# Reading a nanobody interface one side chain at a time

Target, a DNA-binding protein from Acidobacteriota (possibly one domain of it): MNPAADWLKQAERDLAAASDSAANGHHEWAAFQAQQCAEKAVKALVQALHGTVLGHAITEILRGLPTSVPVPATLFDNAYELDKVYVMGCYRNEFASGWPADYFTEKTSRELFAHAKQVLEFCRSQIP

Starting nanobody: EVQLQASGGGFVQPGGSLRLSCAASGYTSSIKVMGWFRQAPGKEREFVSAINWNDSDITYYADSVKGRFTISRDNSKNTVYLQMNSLRAEDTATYYCAPSTLEVILPFEESYSYWGQGTQVTVSS

Folding the sequences together gives this model.
């Protein structure tokens, strides 16, 4: 069994789901699915390096990669935007109501999709 | 900053067992992972095992020690243990523990820092 390939396939399905959610106007779900895509992509890369991730912050996982993996500076920007989605999801359970759809627009979901795609493509390129 | 004391090494016959300890002191709040590495004379330091520091037991083992070595921790003592069973001559090395502050467990020396003196394990008939 190849855990890295399995995570990568799951990441690809999340990105496809993000596209579908955005097309149906569910931009908060598209944002979540974009974040999940990128998180699974970095998990796949860490698995390919014979390791495991300990948290959910994509920026922190990228910082933990060895110098043999040349992470572009712009990828940290992509990851930073996706990490905001995770943080927002974590704190919503403490504030009475669910995920506010008003925070996620078509523009927002499109941008997060592009960020997730960049993270996915980078991770795929680093996995043999 | 942080200081690590590895202990428990010694001389043992093939097939024997030893338990190593790694006690952490000083500024330990940033530690996410504790790893064990070993270095035989004339060889590079190589990964043995690692465990996450503060949450559920997430462990990793080098293939050469899987099934023979068990890593564990006691957070009340800031200590990680390596139980080494079925020891072989090829396990002879100085064993080092080192922490990582990264949100990953990886088998690369560069992911860890603050290396101590290590403890000698010698397996011979």
């Amino acid at each position: 069994m190849n855990p890295a390939a399995d995570w990568l396939k799951q990441a690809e399905r999340d990105l496809a789901a993000a596209s579908d959610s955005a097309a149906n106007g569910h931009h908060e779900w598209a944002a979540f699915q974009a974040q999940q895509c990128a998180e699974k992509a970095v998990k796949a890369l860490v698995q390919a390096l014979h390791g495991t991730v300990l948290g959910h912050a994509i920026t922190e996982i990228l910082r933990g990669l060895p110098t043999s993996v040349p992470v572009p500076a712009t990828l940290f920007d992509n990851a930073y935007e996706l990490d905001k989605v995770y943080v927002m999801g974590c704190y919503r359970n403490e504030f009475a109501s669910g995920w506010p759809a008003d925070y996620f627009t078509e523009k927002t979901s499109r941008e997060l999709f592009a960020h997730a795609k960049q993270v996915l493509e980078f991770c795929r390129s680093q996995i043999p | 900053e942080v200081q690590l004391q590895a202990s428990g090494g010694g001389f043992v016959q093939p097939g024997g067992s030893l338990r190593l300890s790694c006690a952490a002191s000083g500024y330990t709040s940033s530690i996410k992972v504790m790893g064990w590495f070993r270095q035989a004379p004339g060889k590079e330091r190589e990964f043995v095992s690692a465990i996450n520091w503060n949450d559920s037991d997430i462990t990793y083992y080098a293939d050469s020690v899987k099934g023979r070595f068990t890593i564990s921790r006691d957070n009340s003592k800031n200590t990680v243990y390596l139980q080494m069973n079925s020891l072989r001559a090829e396990d002879t090395a100085t064993y080092y523990c080192a922490p990582s502050t990264l949100e990953v467990i990886l088998p690369f020396e560069e992911s860890y820092s603050y290396w101590g003196q290590g403890t000698q394990v010698t397996v011979s008939s």

The site combined helical target residues (V46, L49, E60, I61, R63, G64) with loop residues (H50 through G55, P66, T67). The nanobody met it mainly through CDR3, helped by N52 and I58 in CDR2 and Y60 in the framework. Residues are numbered sequentially along each chain, not by an antibody scheme.

All structures and effects on binding came from computer modelling, and none was measured. Each round was compared with the reference, the best design up to that point.

## CDR3 along the target's H50–G55 loop

Round 1 made the CDR3 change E103G, which was computed to be unfavorable. E103 had formed a backbone-to-backbone hydrogen bond with target L54 and rested against target E60. Glycine kept the bond, which needs no side chain, but lost the contact with E60. Nanobody K32 gained a salt bridge to E60, yet this apparently did not make up for the lost packing or glycine's extra flexibility. The starting design remained the reference.

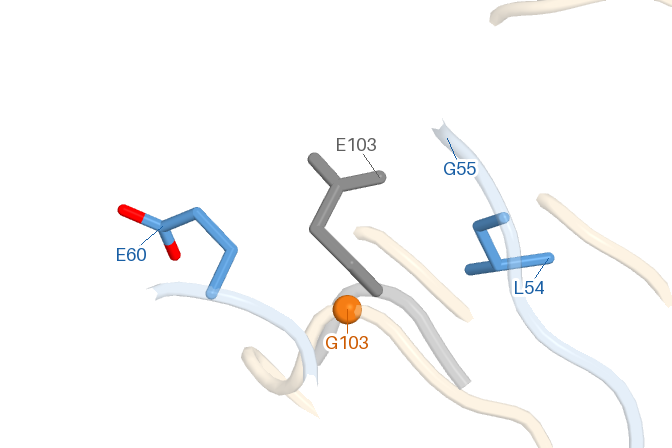
E103G beside target L54, G55 and E60, with the old side chain in gray, the new one in orange and target residues in blue. Dashes in these pictures mark polar contacts in a single prediction; a bond that most other predictions lack is treated as absent in the text.

Round 2 combined V104I, P107Y and E110L in CDR3, and predicted affinity was far lower. In the reference, V104 nestled among target V46, V53, I61 and G64, and P107 lay against H50. E110 touched target P66 and hydrogen-bonded to T67, including its backbone. The variant could not be placed reliably on the target, so its contacts were unknown. A leucine side chain cannot make glutamate's hydrogen bonds, and the other replacements added bulk, but no single change could be blamed. All were dropped.

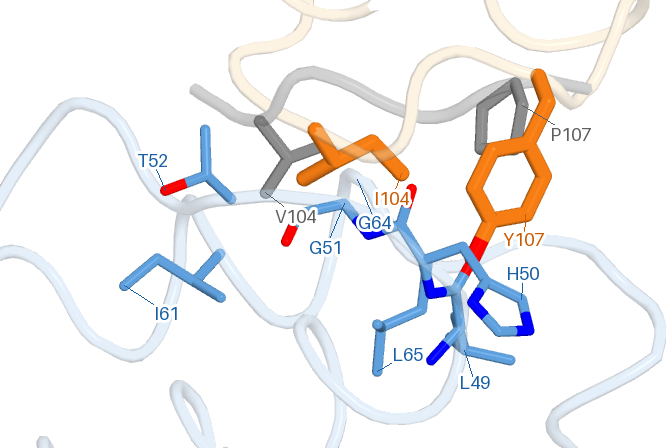
V104I and P107Y, laid onto the earlier design's pose, with target L49–T52, I61, G64 and L65.

In round 3, P107V was tried alone, and the modelled interface deteriorated. Valine touched target H50 just as proline had, so the contacts did not explain the loss. Proline's ring restricts the backbone, and it may have held CDR3 in a shape suited to the site. Proline was retained.

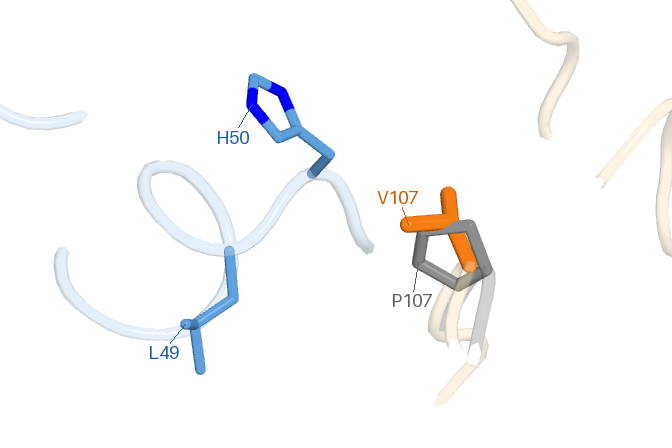
P107V with target L49 and H50.

Round 4 introduced I105F in CDR3, a change expected to help. Isoleucine had contacted target T52 and L54, with a backbone hydrogen bond to T52. Phenylalanine kept that bond and lay against G51 and T52 instead. Glycine leaves its backbone exposed, which plausibly suited a flat aromatic ring. The gain came even though nanobody N52 and I58 no longer packed against target L54, and Y60 lost its contact with H50. The I105F design became the reference.

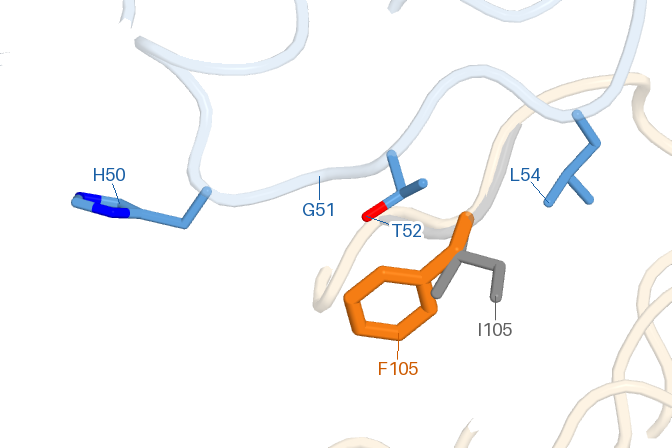
I105F with target H50, G51, T52 and L54.

## CDR3 around target L49 and H50

With P107I in round 5, predicted affinity fell sharply. Proline had sat against target H50, whereas the isoleucine variant had no dependable binding geometry. Like valine, isoleucine branches close to the backbone and lacks proline's ring, so hydrophobic character alone seemed insufficient here. The reference was unchanged.

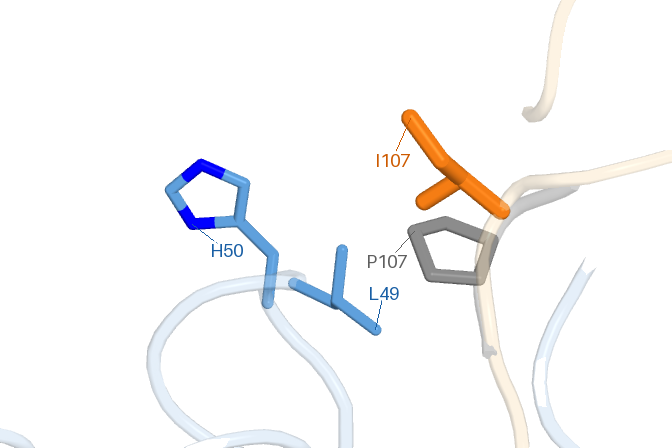
P107I, laid onto the earlier design's pose, with target L49 and H50.

Round 6 brought together L102I, E103M and L106M in CDR3, a set computed to be strongly unfavorable. In the reference, L102 touched target G64 and L106 touched L49, while E103 lay against E60 and made backbone hydrogen bonds with L54 and G55. The model found no convincing placement for the variant. Although both leucine replacements were chemically conservative, they altered side-chain shape at points of contact. This round could not separate their effects from that of E103M, and the set was discarded.

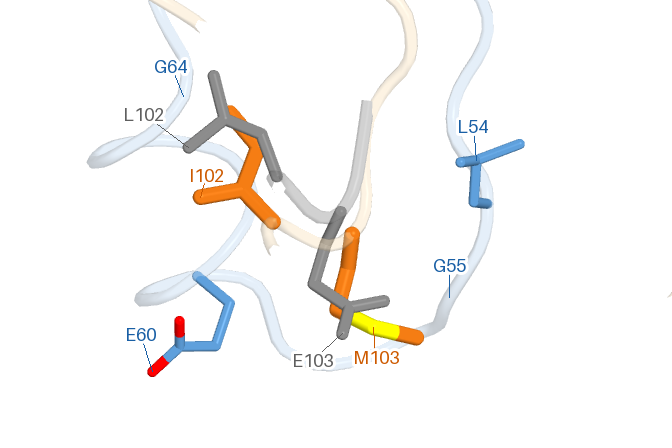
E103M and L102I with target L54, G55, E60 and G64.

The CDR3 changes of round 7 were F105W, L106G and F108I, and the modelled interface deteriorated severely. F105 had covered target G51 and T52, L106 had met L49, and F108 had spanned L49 and P66. How the variant would sit on the target was uncertain. It enlarged one ring, removed a side chain and replaced another ring with a branched group, and any of these might have disturbed the loop. None was carried forward.

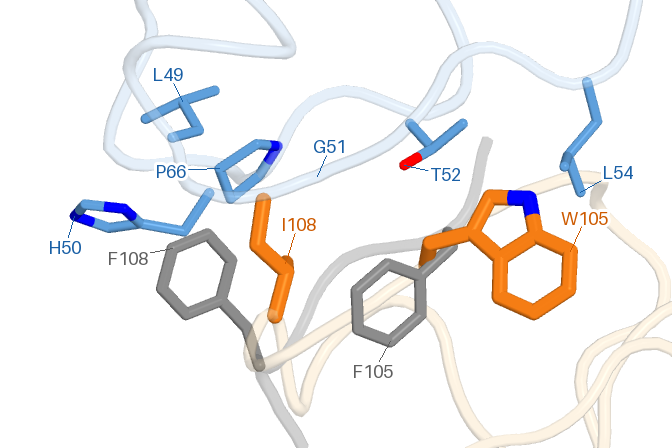
F105W and F108I, laid onto the earlier design's pose, with target L49–T52, L54 and P66.

Round 8 tested P107M, which was expected to hurt substantially. Where proline had contacted target H50, methionine gave no trustworthy arrangement to inspect. Because methionine is unbranched, branching could not be the whole explanation for the earlier losses at this position. The missing proline ring was the common feature, and the reference stood.

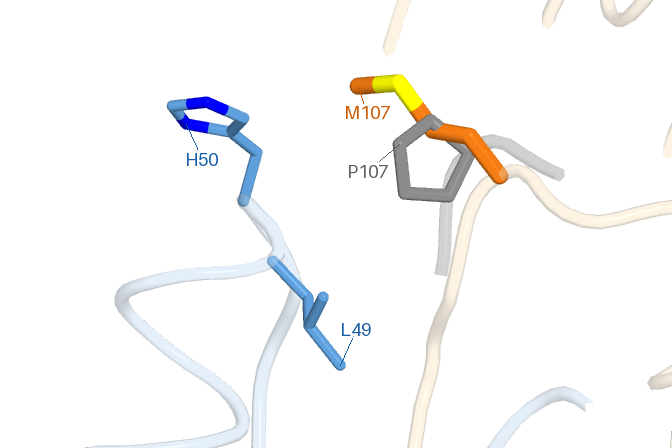
P107M with target L49 and H50.

For L106Y, in round 9, predicted affinity was much lower. Leucine had rested on target L49, while tyrosine reached V46, G51 and P66 instead. Other contacts disappeared: nanobody Y60 with target T52, V104 with G64, and F105 with G51. The larger ring probably won its new contacts by displacing neighbors that already fitted well. Leucine stayed.

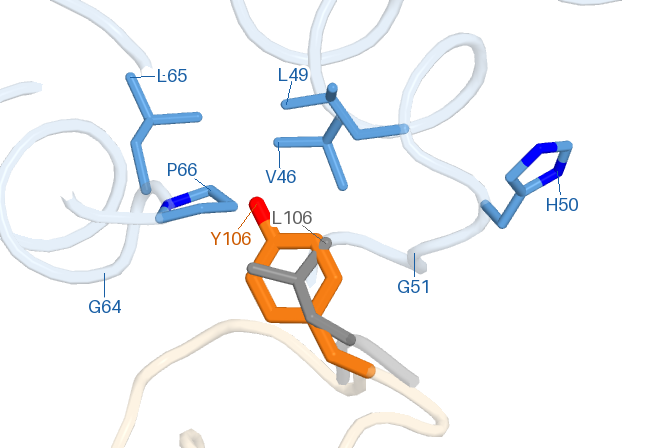
L106Y with target V46, L49–G51 and G64–P66.

Round 10 made E103M by itself, and the modelled interface improved. Methionine kept the contact with target E60 and the backbone hydrogen bond to L54, although the bond to G55 was lost, as was the contact between nanobody V104 and target V53. The likely benefit was removing a negative charge beside E60 while keeping a long side chain against it. Glycine had removed the charge too, but left nothing to pack. The result also suggested that round 6 had suffered from L102I, L106M or the combination. E103M joined I105F in the reference.

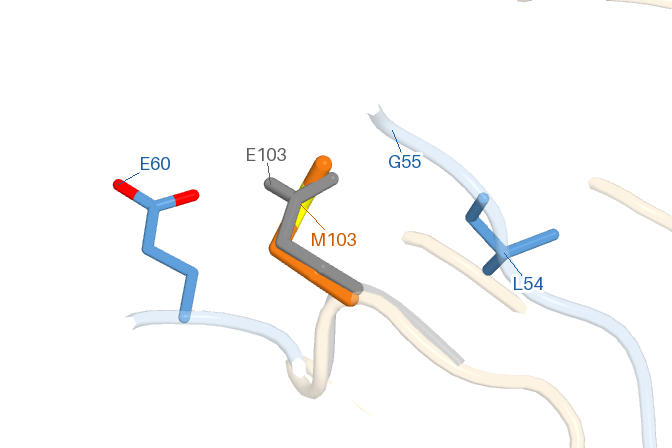
E103M with target L54, G55 and E60.

In round 11, P107Y on its own was computed to be highly unfavorable. Proline had still been touching target H50, and the tyrosine variant could not be positioned with any certainty. An aromatic ring can stack with histidine, but it cannot restrain the backbone as proline does. This change might by itself have accounted for round 2, leaving the effects of V104I and E110L unresolved. It was not kept.

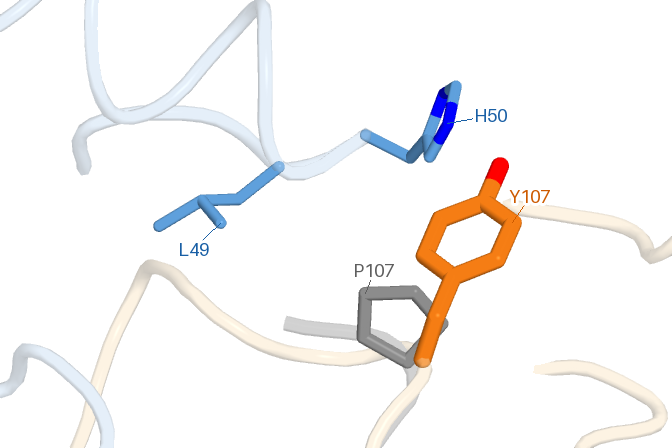
P107Y, laid onto the earlier design's pose, with target L49 and H50.

## CDR2 and the CDR3 contacts near target G64 and P66

Round 12 changed nanobody N52 in CDR2 to lysine (N52K), and predicted affinity dropped steeply. Asparagine had only grazed target L54, whereas lysine packed against it. The added contact did not explain the loss, though placing a charge beside a hydrophobic side chain may have been costly. Asparagine remained in the reference.

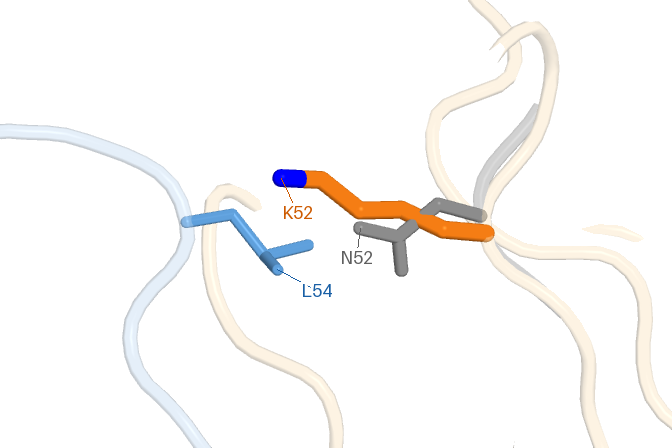
Nanobody N52K with target L54.

F108E in CDR3, tested in round 13, left predicted affinity about the same. Phenylalanine had touched target L49 and P66, while glutamate made no lasting contact with the target. Those ring contacts therefore seemed to contribute little, a reminder that a residue can sit at an interface without carrying it. With no clear gain, the reference kept F108.

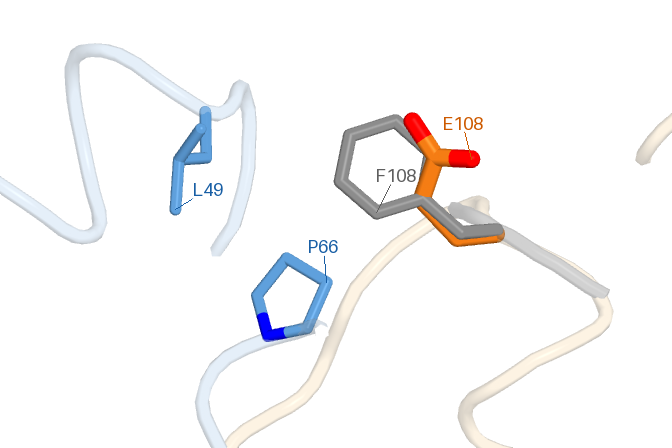
F108E with target L49 and P66.

Round 14 combined I58T in CDR2 with L102K and F108L in CDR3, and together they were computed to be favorable. Neither isoleucine nor threonine at position 58 held a stable target contact. K102 touched target G64 as leucine had, and L108 kept P66 while giving up L49. Nanobody M103 also gained packing against target L54. Lysine might have complemented the nearby negative charge of target E60, but no salt bridge was seen and no change could be credited alone. All three entered the reference.

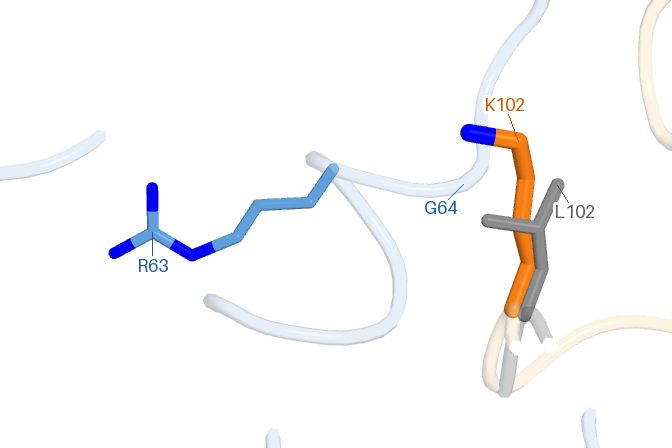
L102K with target R63 and G64.

Round 15 placed a proline in CDR3 with V104P, which was expected to hurt badly. Valine had contacted target I61 and G64. Proline kept those contacts and added V46, and nanobody M103 gained I61, so lost packing was not the explanation. Position 104 lay between residues whose backbones bonded to the target's loop, and proline may have strained that stretch. Valine was retained.

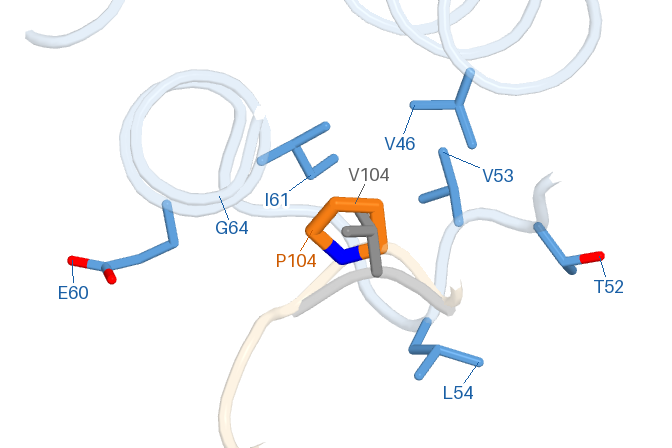
V104P with target V46, T52–L54, E60, I61 and G64.

## What this target wants from a binder

The best design was the one from round 14, carrying I58T, L102K, E103M, I105F and F108L. Its predicted affinity was far higher than that of the start, and its interface was modelled with confidence.

Final nanobody: EVQLQASGGGFVQPGGSLRLSCAASGYTSSIKVMGWFRQAPGKEREFVSAINWNDSDTTYYADSVKGRFTISRDNSKNTVYLQMNSLRAEDTATYYCAPSTKMVFLPLEESYSYWGQGTQVTVSS

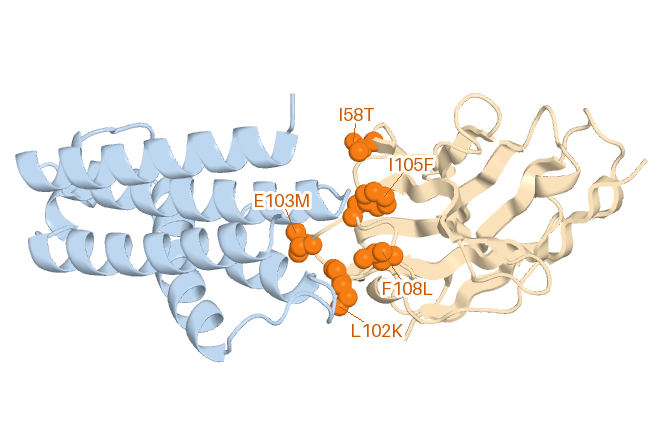
The whole final complex, with the target in pale blue, the nanobody in pale orange and side chains that differ from the start as orange spheres.

The predictions favored an interface carried by nanobody positions 103 to 107, with the backbones of 103 and 105 hydrogen-bonded to target L54 and T52. They preferred a long, uncharged methionine at 103 beside target E60, valine at 104 against I61 and G64, and an aromatic phenylalanine at 105 over G51 and T52. Leucine suited 106 against target L49, and proline at 107, beside H50, outperformed every replacement tried.

Around this core, nanobody E110 kept its hydrogen bonds to target T67 and Y60 touched T52, though neither was tested alone. Position 108 appeared tolerant, while T58, K102 and L108 were supported only as a group. The predictions argued against glycine at 103, proline at 104, tyrosine at 106, lysine at nanobody position 52 and giving up P107, even where a replacement made additional contacts.